Side-chain replacements in a minibinder against methionyl-tRNA formyltransferase

The starting design was a 68-residue minibinder whose two helices, joined by a loop, lay against methionyl-tRNA formyltransferase from Campylobacterales. The target sequence may represent just one domain of the enzyme. All structures and binding changes described here came from computation, and none was measured at the bench.

Target sequence: MRDGVIDFRMSAVGIYNLIRALSQPYVGAEVVYNGKHYKVWEAKIVKVDLPNIESGKVLRVDSQGVLIKAYDDAILLTQHEFDTLPKEGDYF

Starting binder sequence: SSPAEREMEGVRREIGRAMRAVQRRVIRTYARPPNSEAANRAAEELIDILDELKAELRRRLRAIAARQ

The predicted pose of the binder on its target:
Amino acid sequence: MRDGVIDFRMSAVGIYNLIRALSQPYVGAEVVYNGKHYKVWEAKIVKVDLPNIESGKVLRVDSQGVLIKAYDDAILLTQHEFDTLPKEGDYF
Amino acid sequence: SSPAEREMEGVRREIGRAMRAVQRRVIRTYARPPNSEAANRAAEELIDILDELKAELRRRLRAIAARQ
Repeated sequence: MRDGVIDFRMSAVGIYNLIRALSQPYVGAEVVYNGKHYKVWEAKIVKVDLPNIESGKVLRVDSQGVLIKAYDDAILLTQHEFDTLPKEGDYF
Repeated sequence: SSPAEREMEGVRREIGRAMRAVQRRVIRTYARPPNSEAANRAAEELIDILDELKAELRRRLRAIAARQ
């Protein structure tokens, strides 16, 4: 079984690498939000010092993208296919 | 389709198989979070191979096109 679904317990570097390995023209890495799968095509690592925030927490949603806490740092999803944007404080 | 188009499609399939194999290895490298630095280095080497395969695909397709 092929597993291109992002697990936010991965390091931010790991998530970044998985996304770029599977990006266009390939199938795309995915996230699961509210039981639906969404493609993610580009992301950026955002360094944070938030050791007490659990992986998967949505930290910010704005015009730059969806920022989510990874294991260590955070990952900003900059190109994605969300039909309804996640809300700040939600969890993946 | 023309002979050149068929040749190009053959090259896409050949290189595509190699790229998919490398992508599966990237996925397997990250099967057990949290990821180690060794896992990240291994994945980065695999991504370098993907980039080389993409470049090789472009070179071979251009060579076929240039012969037309």

The site consisted of a target helix running through Val13, Gly14, Asn17, Arg20, Ala21 and Leu22, together with nearby loops. The binder's first helix presented Met19, Gln23, Val26, Ile27 and Tyr30, spanning the target from Tyr26 to Met10. The binder's loop residues Pro33, Pro34 and Asn35 met the target's Arg9, Met10, Ser11 and Tyr71, while Asn40, Ile47 and Leu50 of its second helix ran along the target helix. Each variant below carried replacements in the binder and was compared with its parent, the best design up to that point.

Variant 1. The replacement was Gln23 to His, in the first helix. The glutamine had hydrogen-bonded to the backbone of the target's Ala21 and rested against its Leu22 and Tyr26. This variant was a much poorer predicted binder. Histidine kept the packing but lost the hydrogen bond, and the binder's Val26 and Ile27 came away from the target's Ala21 and Leu22, respectively. New polar contacts did not compensate: the binder's Asp51 formed a salt bridge with target Arg20, and its Lys54 bonded to the target backbone at Arg20 and Ala21. A rigid ring probably could not place a donor where the flexible amide had.

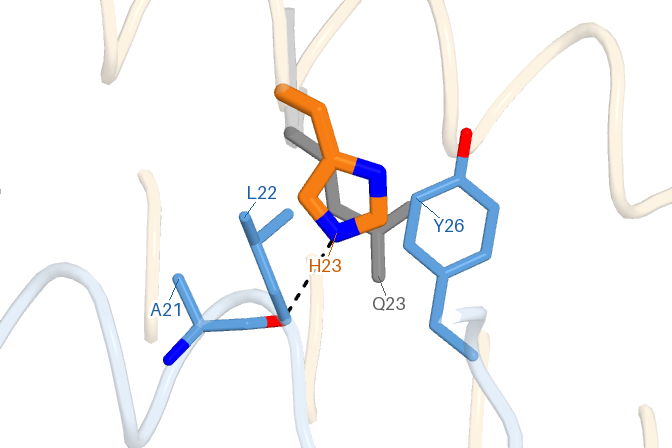
Gln23 to His beside the target's Ala21, Leu22 and Tyr26, with the old side chain in gray, the new one in orange and target residues in blue. Each close-up shows one of several predicted models, with close polar atoms joined by dashes; the text follows the consensus of the predictions, so the two can differ.

Variant 2. Ile27 to Val was combined with Glu44 to Phe. Ile27, in the first helix, had leaned on the target's Asp3 and Leu22, while Glu44, in the second, had only grazed the target's Val13, Asn17 and Arg20. Predicted affinity decreased sharply, and the binder had no reliable placement on the target. Valine may have been too short to reach, or phenylalanine unsuited to a partly polar edge, but the two effects could not be separated.

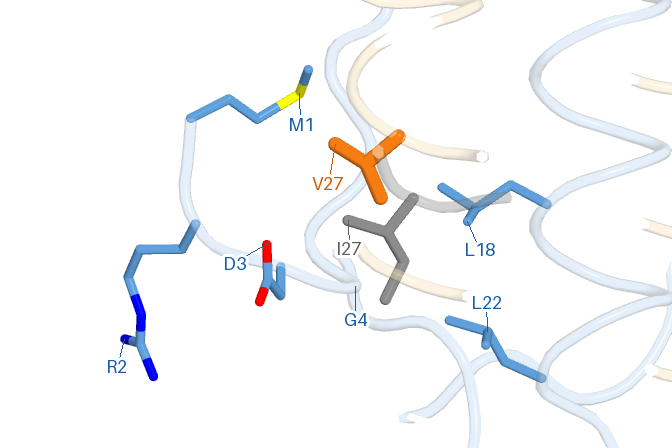
Ile27 to Val, with the target's Met1, Arg2, Asp3, Gly4, Leu18 and Leu22.

Variant 3. Ile47 to Leu exchanged one isomer for another in the second helix, where isoleucine had covered the target's Asn17, Arg20 and Ala21. The replacement was predicted to weaken binding. Leucine touched the same residues, so the contacts alone did not explain the result. Isoleucine branches closer to the backbone and may have matched this surface more closely.

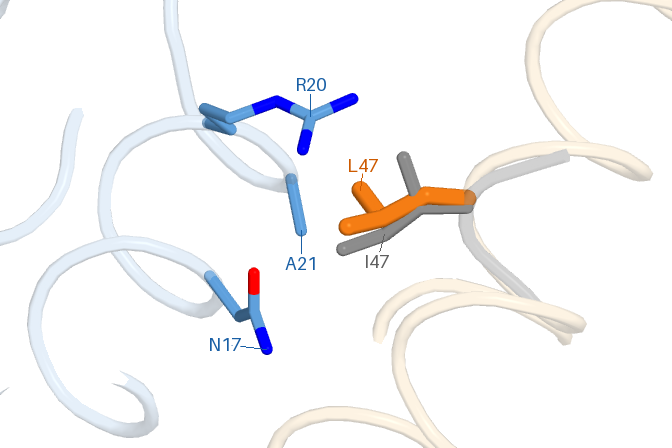
Ile47 to Leu, with the target's Asn17, Arg20 and Ala21.

Variant 4. Pro33 to Tyr altered the loop, where proline had sat against the target's Arg9 and Met10. The result was a better predicted binder, and it became the parent. Tyrosine itself made no lasting contact with the target. The binder's Asn35 took over from Pro34 in touching target Tyr71 and gave up a hydrogen bond to target Ser11. Removing a proline may have let the loop settle differently, although these contacts offered no clear reason for the gain.

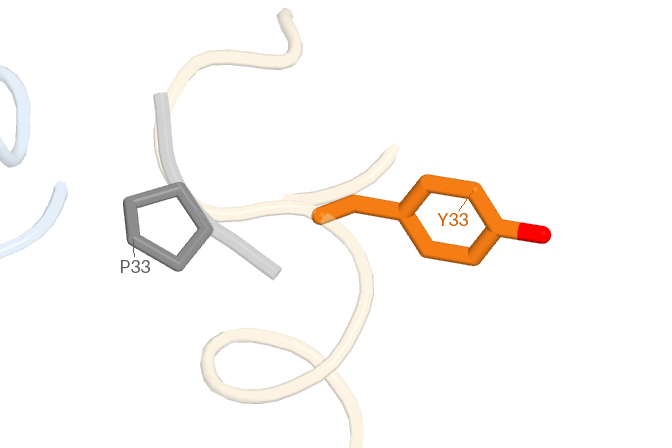
Pro33 to Tyr, with the old binder laid onto the new pose and no target residue near enough to draw.

Variant 5. Glu44 to Thr shortened and neutralized the side chain that had brushed the target's Val13, Asn17 and Arg20. Predicted affinity decreased. Threonine retained only a faint contact with Asn17. Glutamate's negative charge may have been useful near the target's Arg20 even without a salt bridge, and glutamate also suits a helix better than threonine does.

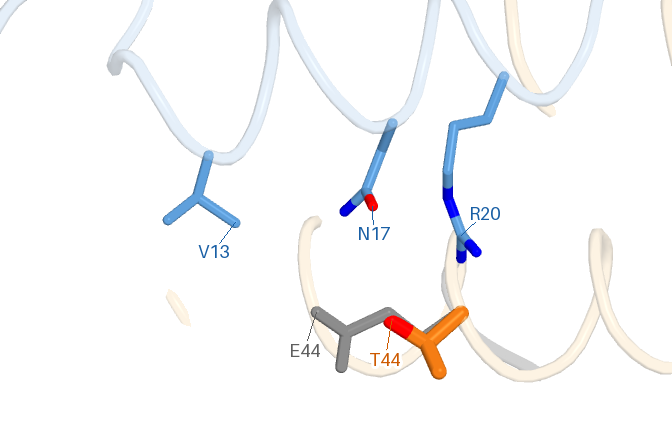
Glu44 to Thr, with the target's Val13, Asn17 and Arg20.

Variant 6. Gln23 to Leu came together with Asn40 to Trp. Gln23 had bonded to the target's Ala21 backbone and touched its Leu22 and Tyr26, while Asn40, early in the second helix, had lain against target Val13. The pair was predicted to weaken binding greatly, leaving no trustworthy pose. Leucine's side chain cannot form a hydrogen bond, and tryptophan needs far more room than asparagine, so either could have been responsible.

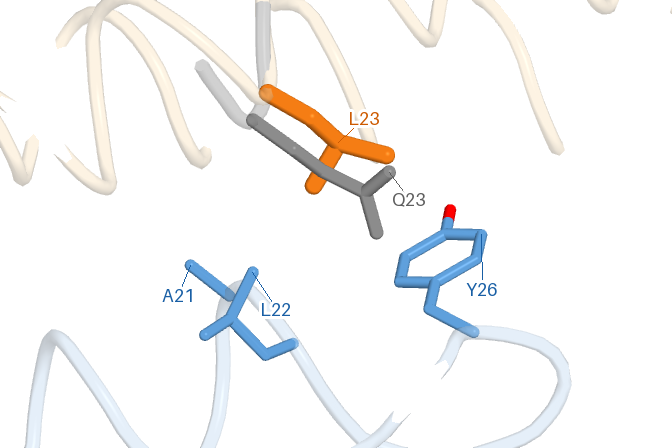
Gln23 to Leu, with the variant laid onto the earlier design's pose beside the target's Ala21, Leu22 and Tyr26.

Variant 7. Ala43 to Tyr put an aromatic ring in the second helix, where alanine had only just reached the target's Asn17. It was a far poorer predicted binder, with no dependable docked arrangement. The likely explanation was crowding, since a light contact need not mean that a large cavity lies beside it.

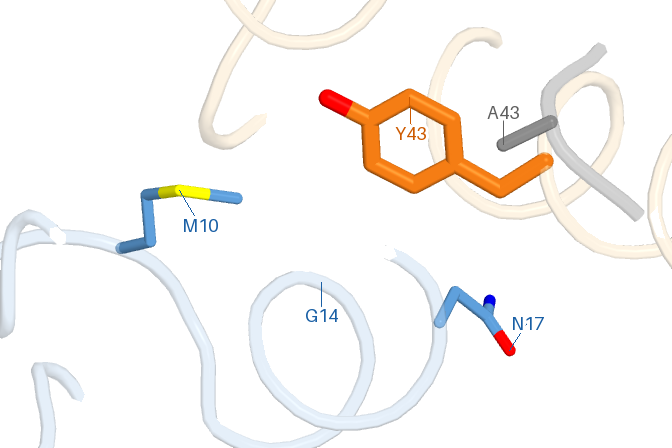
Ala43 to Tyr, with the target's Met10, Gly14 and Asn17.

Variant 8. Glu44 to Ser returned to the glutamate that skimmed the target's Val13, Asn17 and Arg20. Here predicted affinity decreased steeply. Serine had no persistent target contact, the binder's Ile27 lost its packing on target Gly4, and the salt bridge from binder Asp51 to target Arg20 reappeared. As with threonine, the loss of length, charge or helix preference may have mattered, though the contacts did not show why serine cost more.

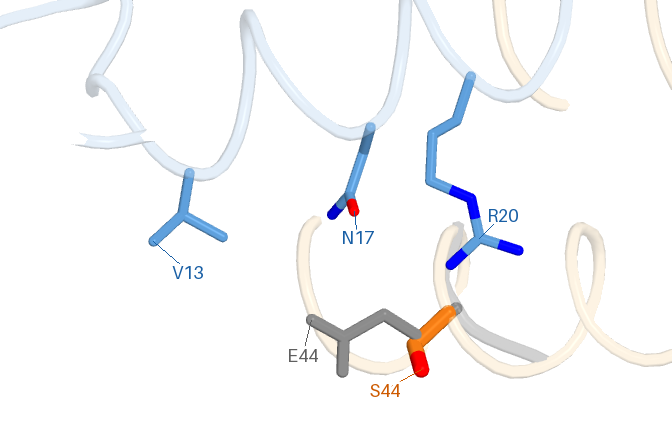
Glu44 to Ser, with the target's Val13, Asn17 and Arg20.

Variant 9. Ala43 to Leu placed an aliphatic side chain where alanine lightly touched the target's Asn17. Binding was predicted to weaken greatly, and no convincing pose emerged. Like tyrosine, leucine extends well out from the backbone and probably overfilled the gap.

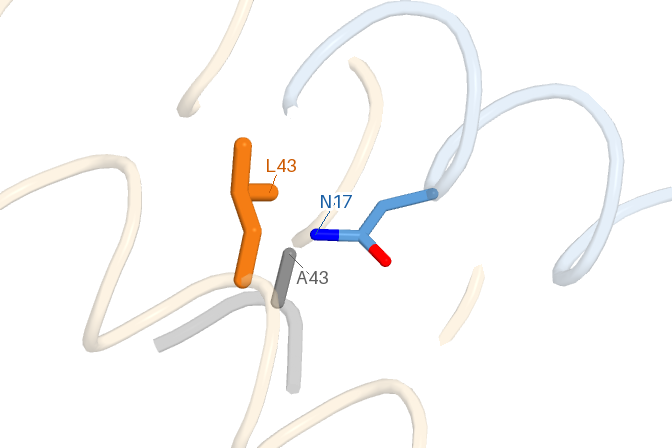
Ala43 to Leu, with the target's Asn17.

Variant 10. Asn35 to His was paired with Ile47 to Tyr. In the parent, Asn35 had hydrogen-bonded to the target backbone at Arg9 and Ser11 and touched its Met10 and Tyr71. Ile47 had rested on the target's Asn17, Arg20 and Ala21. This was a much poorer predicted binder, and its position on the target was uncertain. A bulky ring at 47, where even leucine had been unfavorable, was a plausible cause, but histidine might also have disturbed the loop.

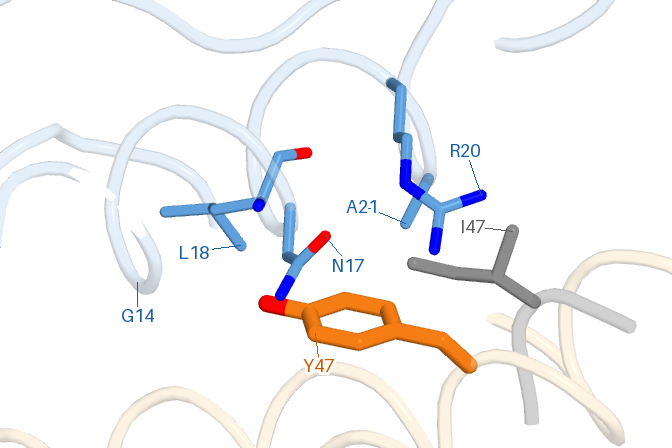
Ile47 to Tyr, with the target's Gly14, Asn17, Leu18, Arg20 and Ala21.

Variant 11. Tyr30 to Ser removed a ring from the first helix that had lain across the target's Met10, Gly14 and Asn17 and hydrogen-bonded to that asparagine. A large decrease in predicted affinity followed, with no credible complex. Glycine has no side chain, so it leaves a hollow on a helix that a ring can cover. Serine kept a hydroxyl but presumably could neither fill that space nor reach the same partner.

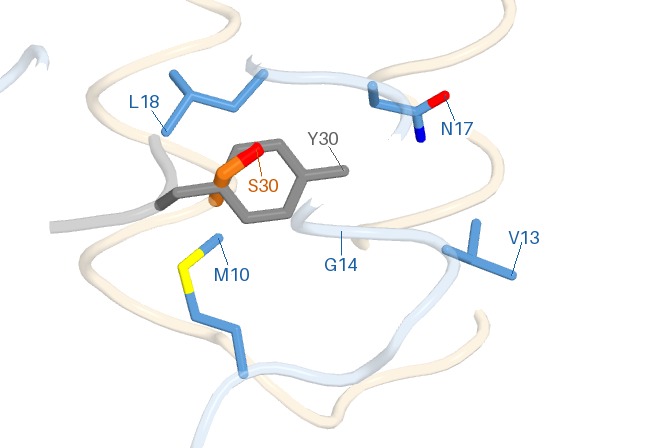
Tyr30 to Ser, with the target's Met10, Val13, Gly14, Asn17 and Leu18.

Variant 12. Ala43 to Val added two methyl groups to the side chain that grazed the target's Asn17. The replacement was predicted to strengthen binding, and this variant, which also carried Tyr33, became the parent. Valine now packed properly against Asn17. Taken with the leucine and tyrosine results, this suggested a shallow gap with room for a compact branch but not for a longer side chain.

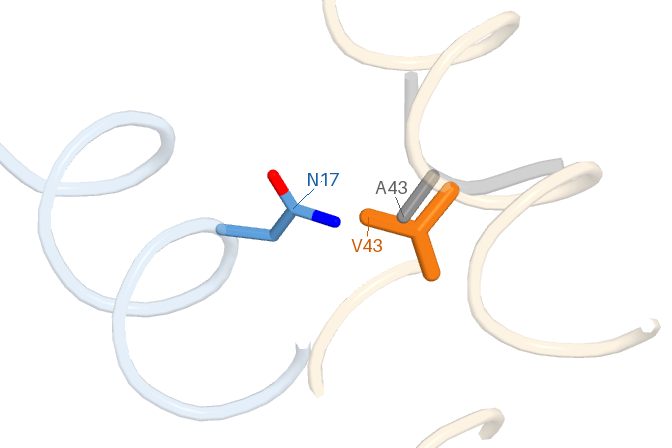
Ala43 to Val, with the target's Asn17.

Variant 13. Gln23 to Ser and Ile47 to Thr made both side chains smaller. Gln23 had bonded to the target's Ala21 backbone and touched its Leu22, and Ile47 had covered the target's Asn17, Arg20 and Ala21. Predicted affinity decreased substantially. Serine touched only target Tyr26, and threonine no longer reached Asn17. The binder's Ile27 left target Leu22, and its Lys54 left target Tyr26. The polar contacts of binder Asp51 and Lys54 seen in variant 1 returned, suggesting a similar adjustment once glutamine's hydrogen bond was gone, although threonine's share of the loss was unknown.

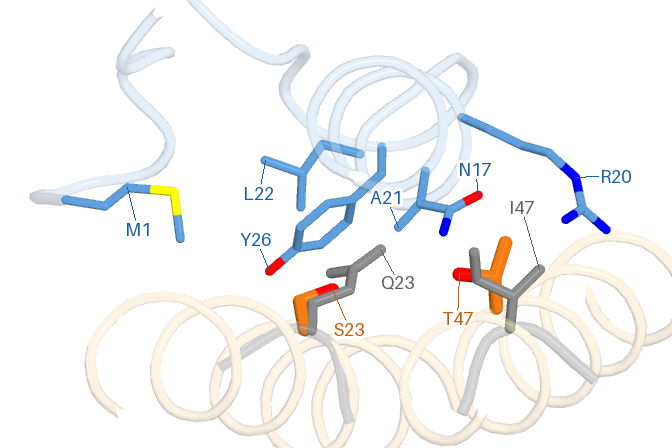
Ile47 to Thr and Gln23 to Ser, with the target's Met1, Asn17, Arg20, Ala21, Leu22 and Tyr26.

Variant 14. Met19 to Pro changed the first-helix residue that had rested on the target's Tyr26. The variant was a poorer predicted binder. Proline still touched Tyr26, as binder Gln23 now did, and binder Lys54 gained a contact with target Pro25, but binder Ile27 lost target Leu22. Proline lacks the backbone NH needed for helical hydrogen bonding and may have distorted the helix.

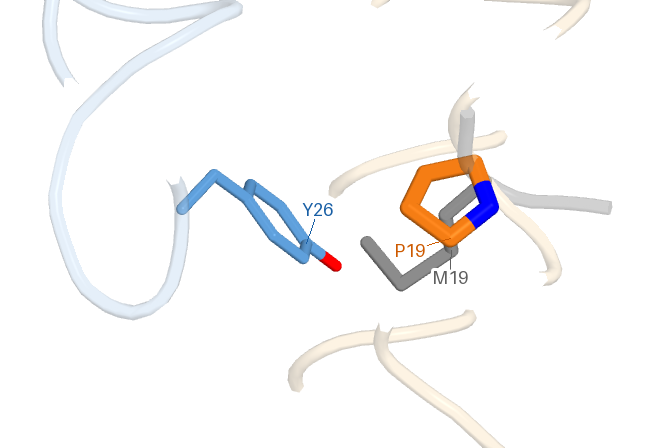
Met19 to Pro, with the target's Tyr26.

Variant 15. Met19 to Val was made alongside Asn35 to Arg. Met19 had touched the target's Tyr26, and in this parent Asn35 had packed only against target Tyr71. Predicted affinity increased, and both replacements passed into the new parent. Valine kept the Tyr26 contact, and binder Gln23 regained its own contact with that ring. Arginine hydrogen-bonded to the backbone of target Arg9 and lay against the target's Met10 and Tyr71. Its long chain and terminal donors plausibly suited this loop, but neither replacement was tested alone.

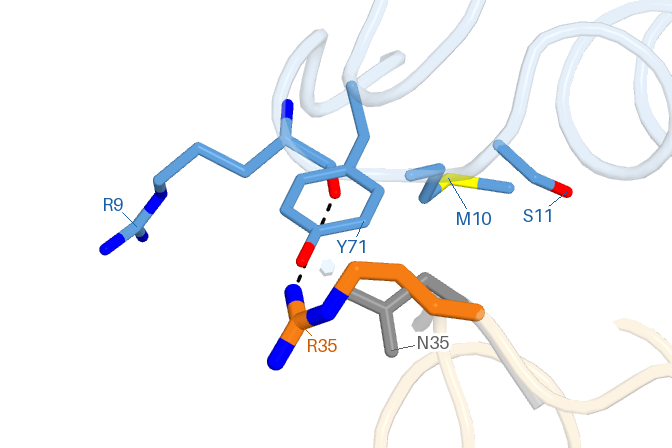
Asn35 to Arg, with the target's Arg9, Met10, Ser11 and Tyr71.

Variant 16. The binder's Val26 to Tyr enlarged a first-helix side chain that had sat on the target's Ala21. This was predicted to weaken binding severely, and the binder found no reliable pose. Ala21 was also contacted by the binder's Gln23, Ile47 and Leu50, so there was probably no room for a ring.

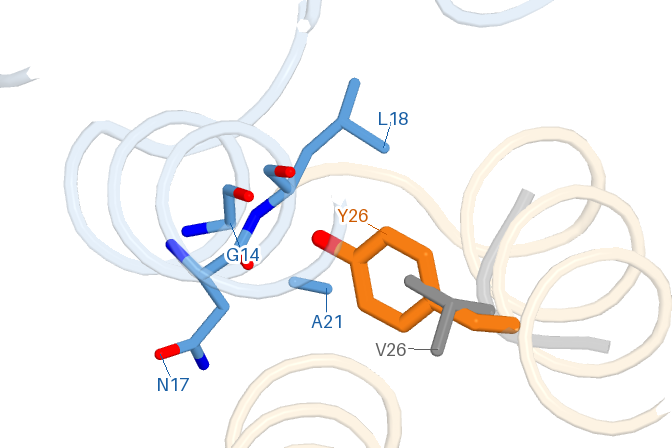
Val26 to Tyr, with the variant laid onto the earlier design's pose beside the target's Gly14, Asn17, Leu18 and Ala21.

Variant 17. Ala31 to Leu came at the end of the first helix, where alanine had made no consistent target contact. The outcome was a far poorer predicted binder without a well-defined placement. Existing contacts did not account for this. Leucine might have crowded the target's N-terminus or Met10, or disturbed the binder's own turn.

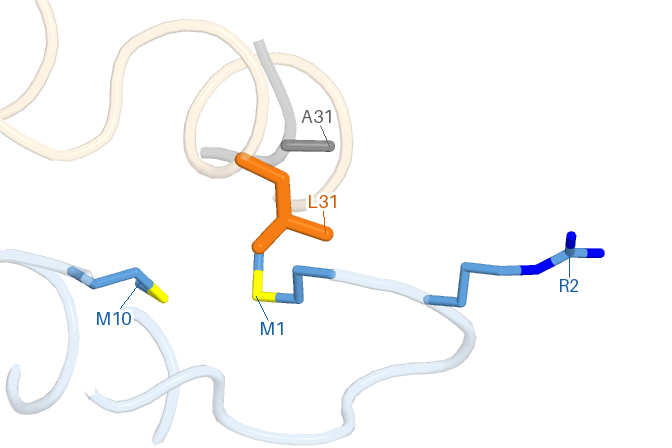
Ala31 to Leu, with the variant laid onto the earlier design's pose beside the target's Met1, Arg2 and Met10.

Variant 18. Asn40 to His exchanged the amide resting on the target's Val13 for a ring. Predicted affinity decreased greatly, and the docking became unreliable. Histidine is only moderately larger, which suggested a tight fit here. That reading also agreed with the tryptophan-containing variant 6.

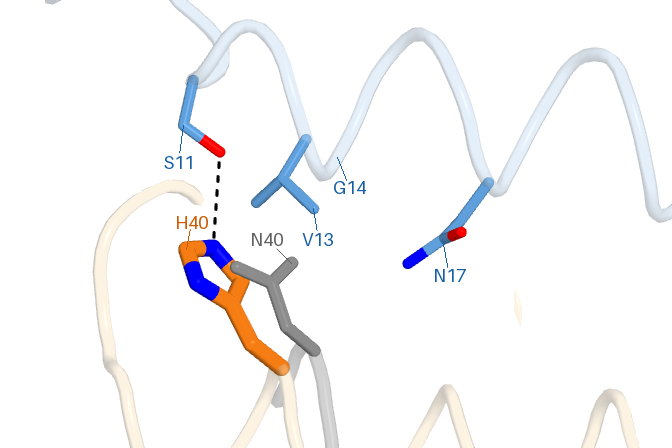
Asn40 to His, with the target's Ser11, Val13, Gly14 and Asn17.

Variant 19. Ile27 to Ser put a small polar residue where isoleucine had packed against the target's Gly4 and Leu22. It proved a much poorer predicted binder. Serine held no stable contact with the target, and the binder moved to a different pose. Isoleucine's hydrophobic bulk had probably helped seat the first helix.

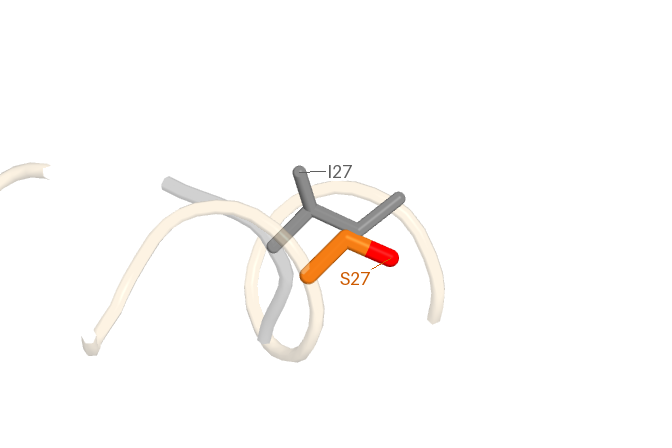
Ile27 to Ser, with the old binder laid onto the new pose and no target residue near enough to draw.

The best design overall was variant 15, which carried Met19 to Val, Pro33 to Tyr, Asn35 to Arg and Ala43 to Val. It was a far better predicted binder than the starting design, and its interface was modelled with confidence. In its loop, Pro34 touched the target's Met10 and made a backbone-to-backbone hydrogen bond with target Ser11.

Final binder sequence: SSPAEREMEGVRREIGRAVRAVQRRVIRTYARYPRSEAANRAVEELIDILDELKAELRRRLRAIAARQ

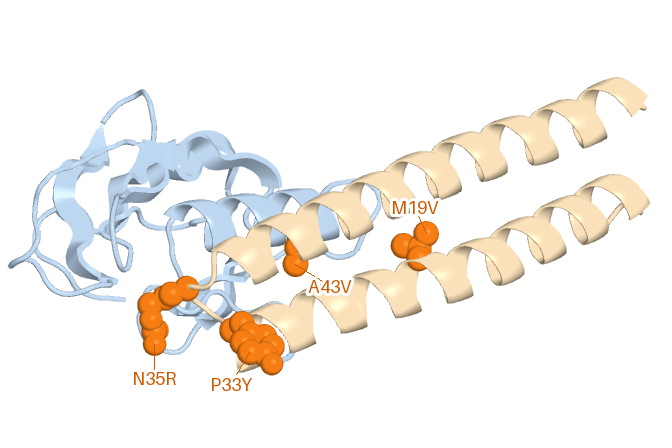
The whole final complex, with the target in pale blue, the binder in pale orange and side chains that differ from the start as orange spheres.

For this target, the predictions favored a close fit around the helix from Val13 to Leu22. On the binder's first helix, that meant glutamine at 23 to bond with the target's Ala21 backbone, compact valine at 26, hydrophobic isoleucine at 27 against target Leu22, and tyrosine at 30 over the target's Gly14 and Asn17. On the second helix, they favored asparagine at 40, valine at 43, glutamate at 44 and isoleucine at 47. The binder's Leu50 also met target Ala21 but was never varied. In the loop they favored tyrosine over proline at 33, for unclear reasons, and arginine at 35, though only in combination with valine at 19.

The predictions disfavored larger side chains at binder positions 26, 31 and 40, leucine or tyrosine at 43, serine at 27 or 30, short polar residues at 44, and proline at 19. Extra polar contacts from the binder's Asp51 and Lys54 to the target's Arg20 and Ala21 appeared only in poorer predicted binders. What the predictions favored was preserving the central packing and hydrogen bonds, and adding bulk in small steps.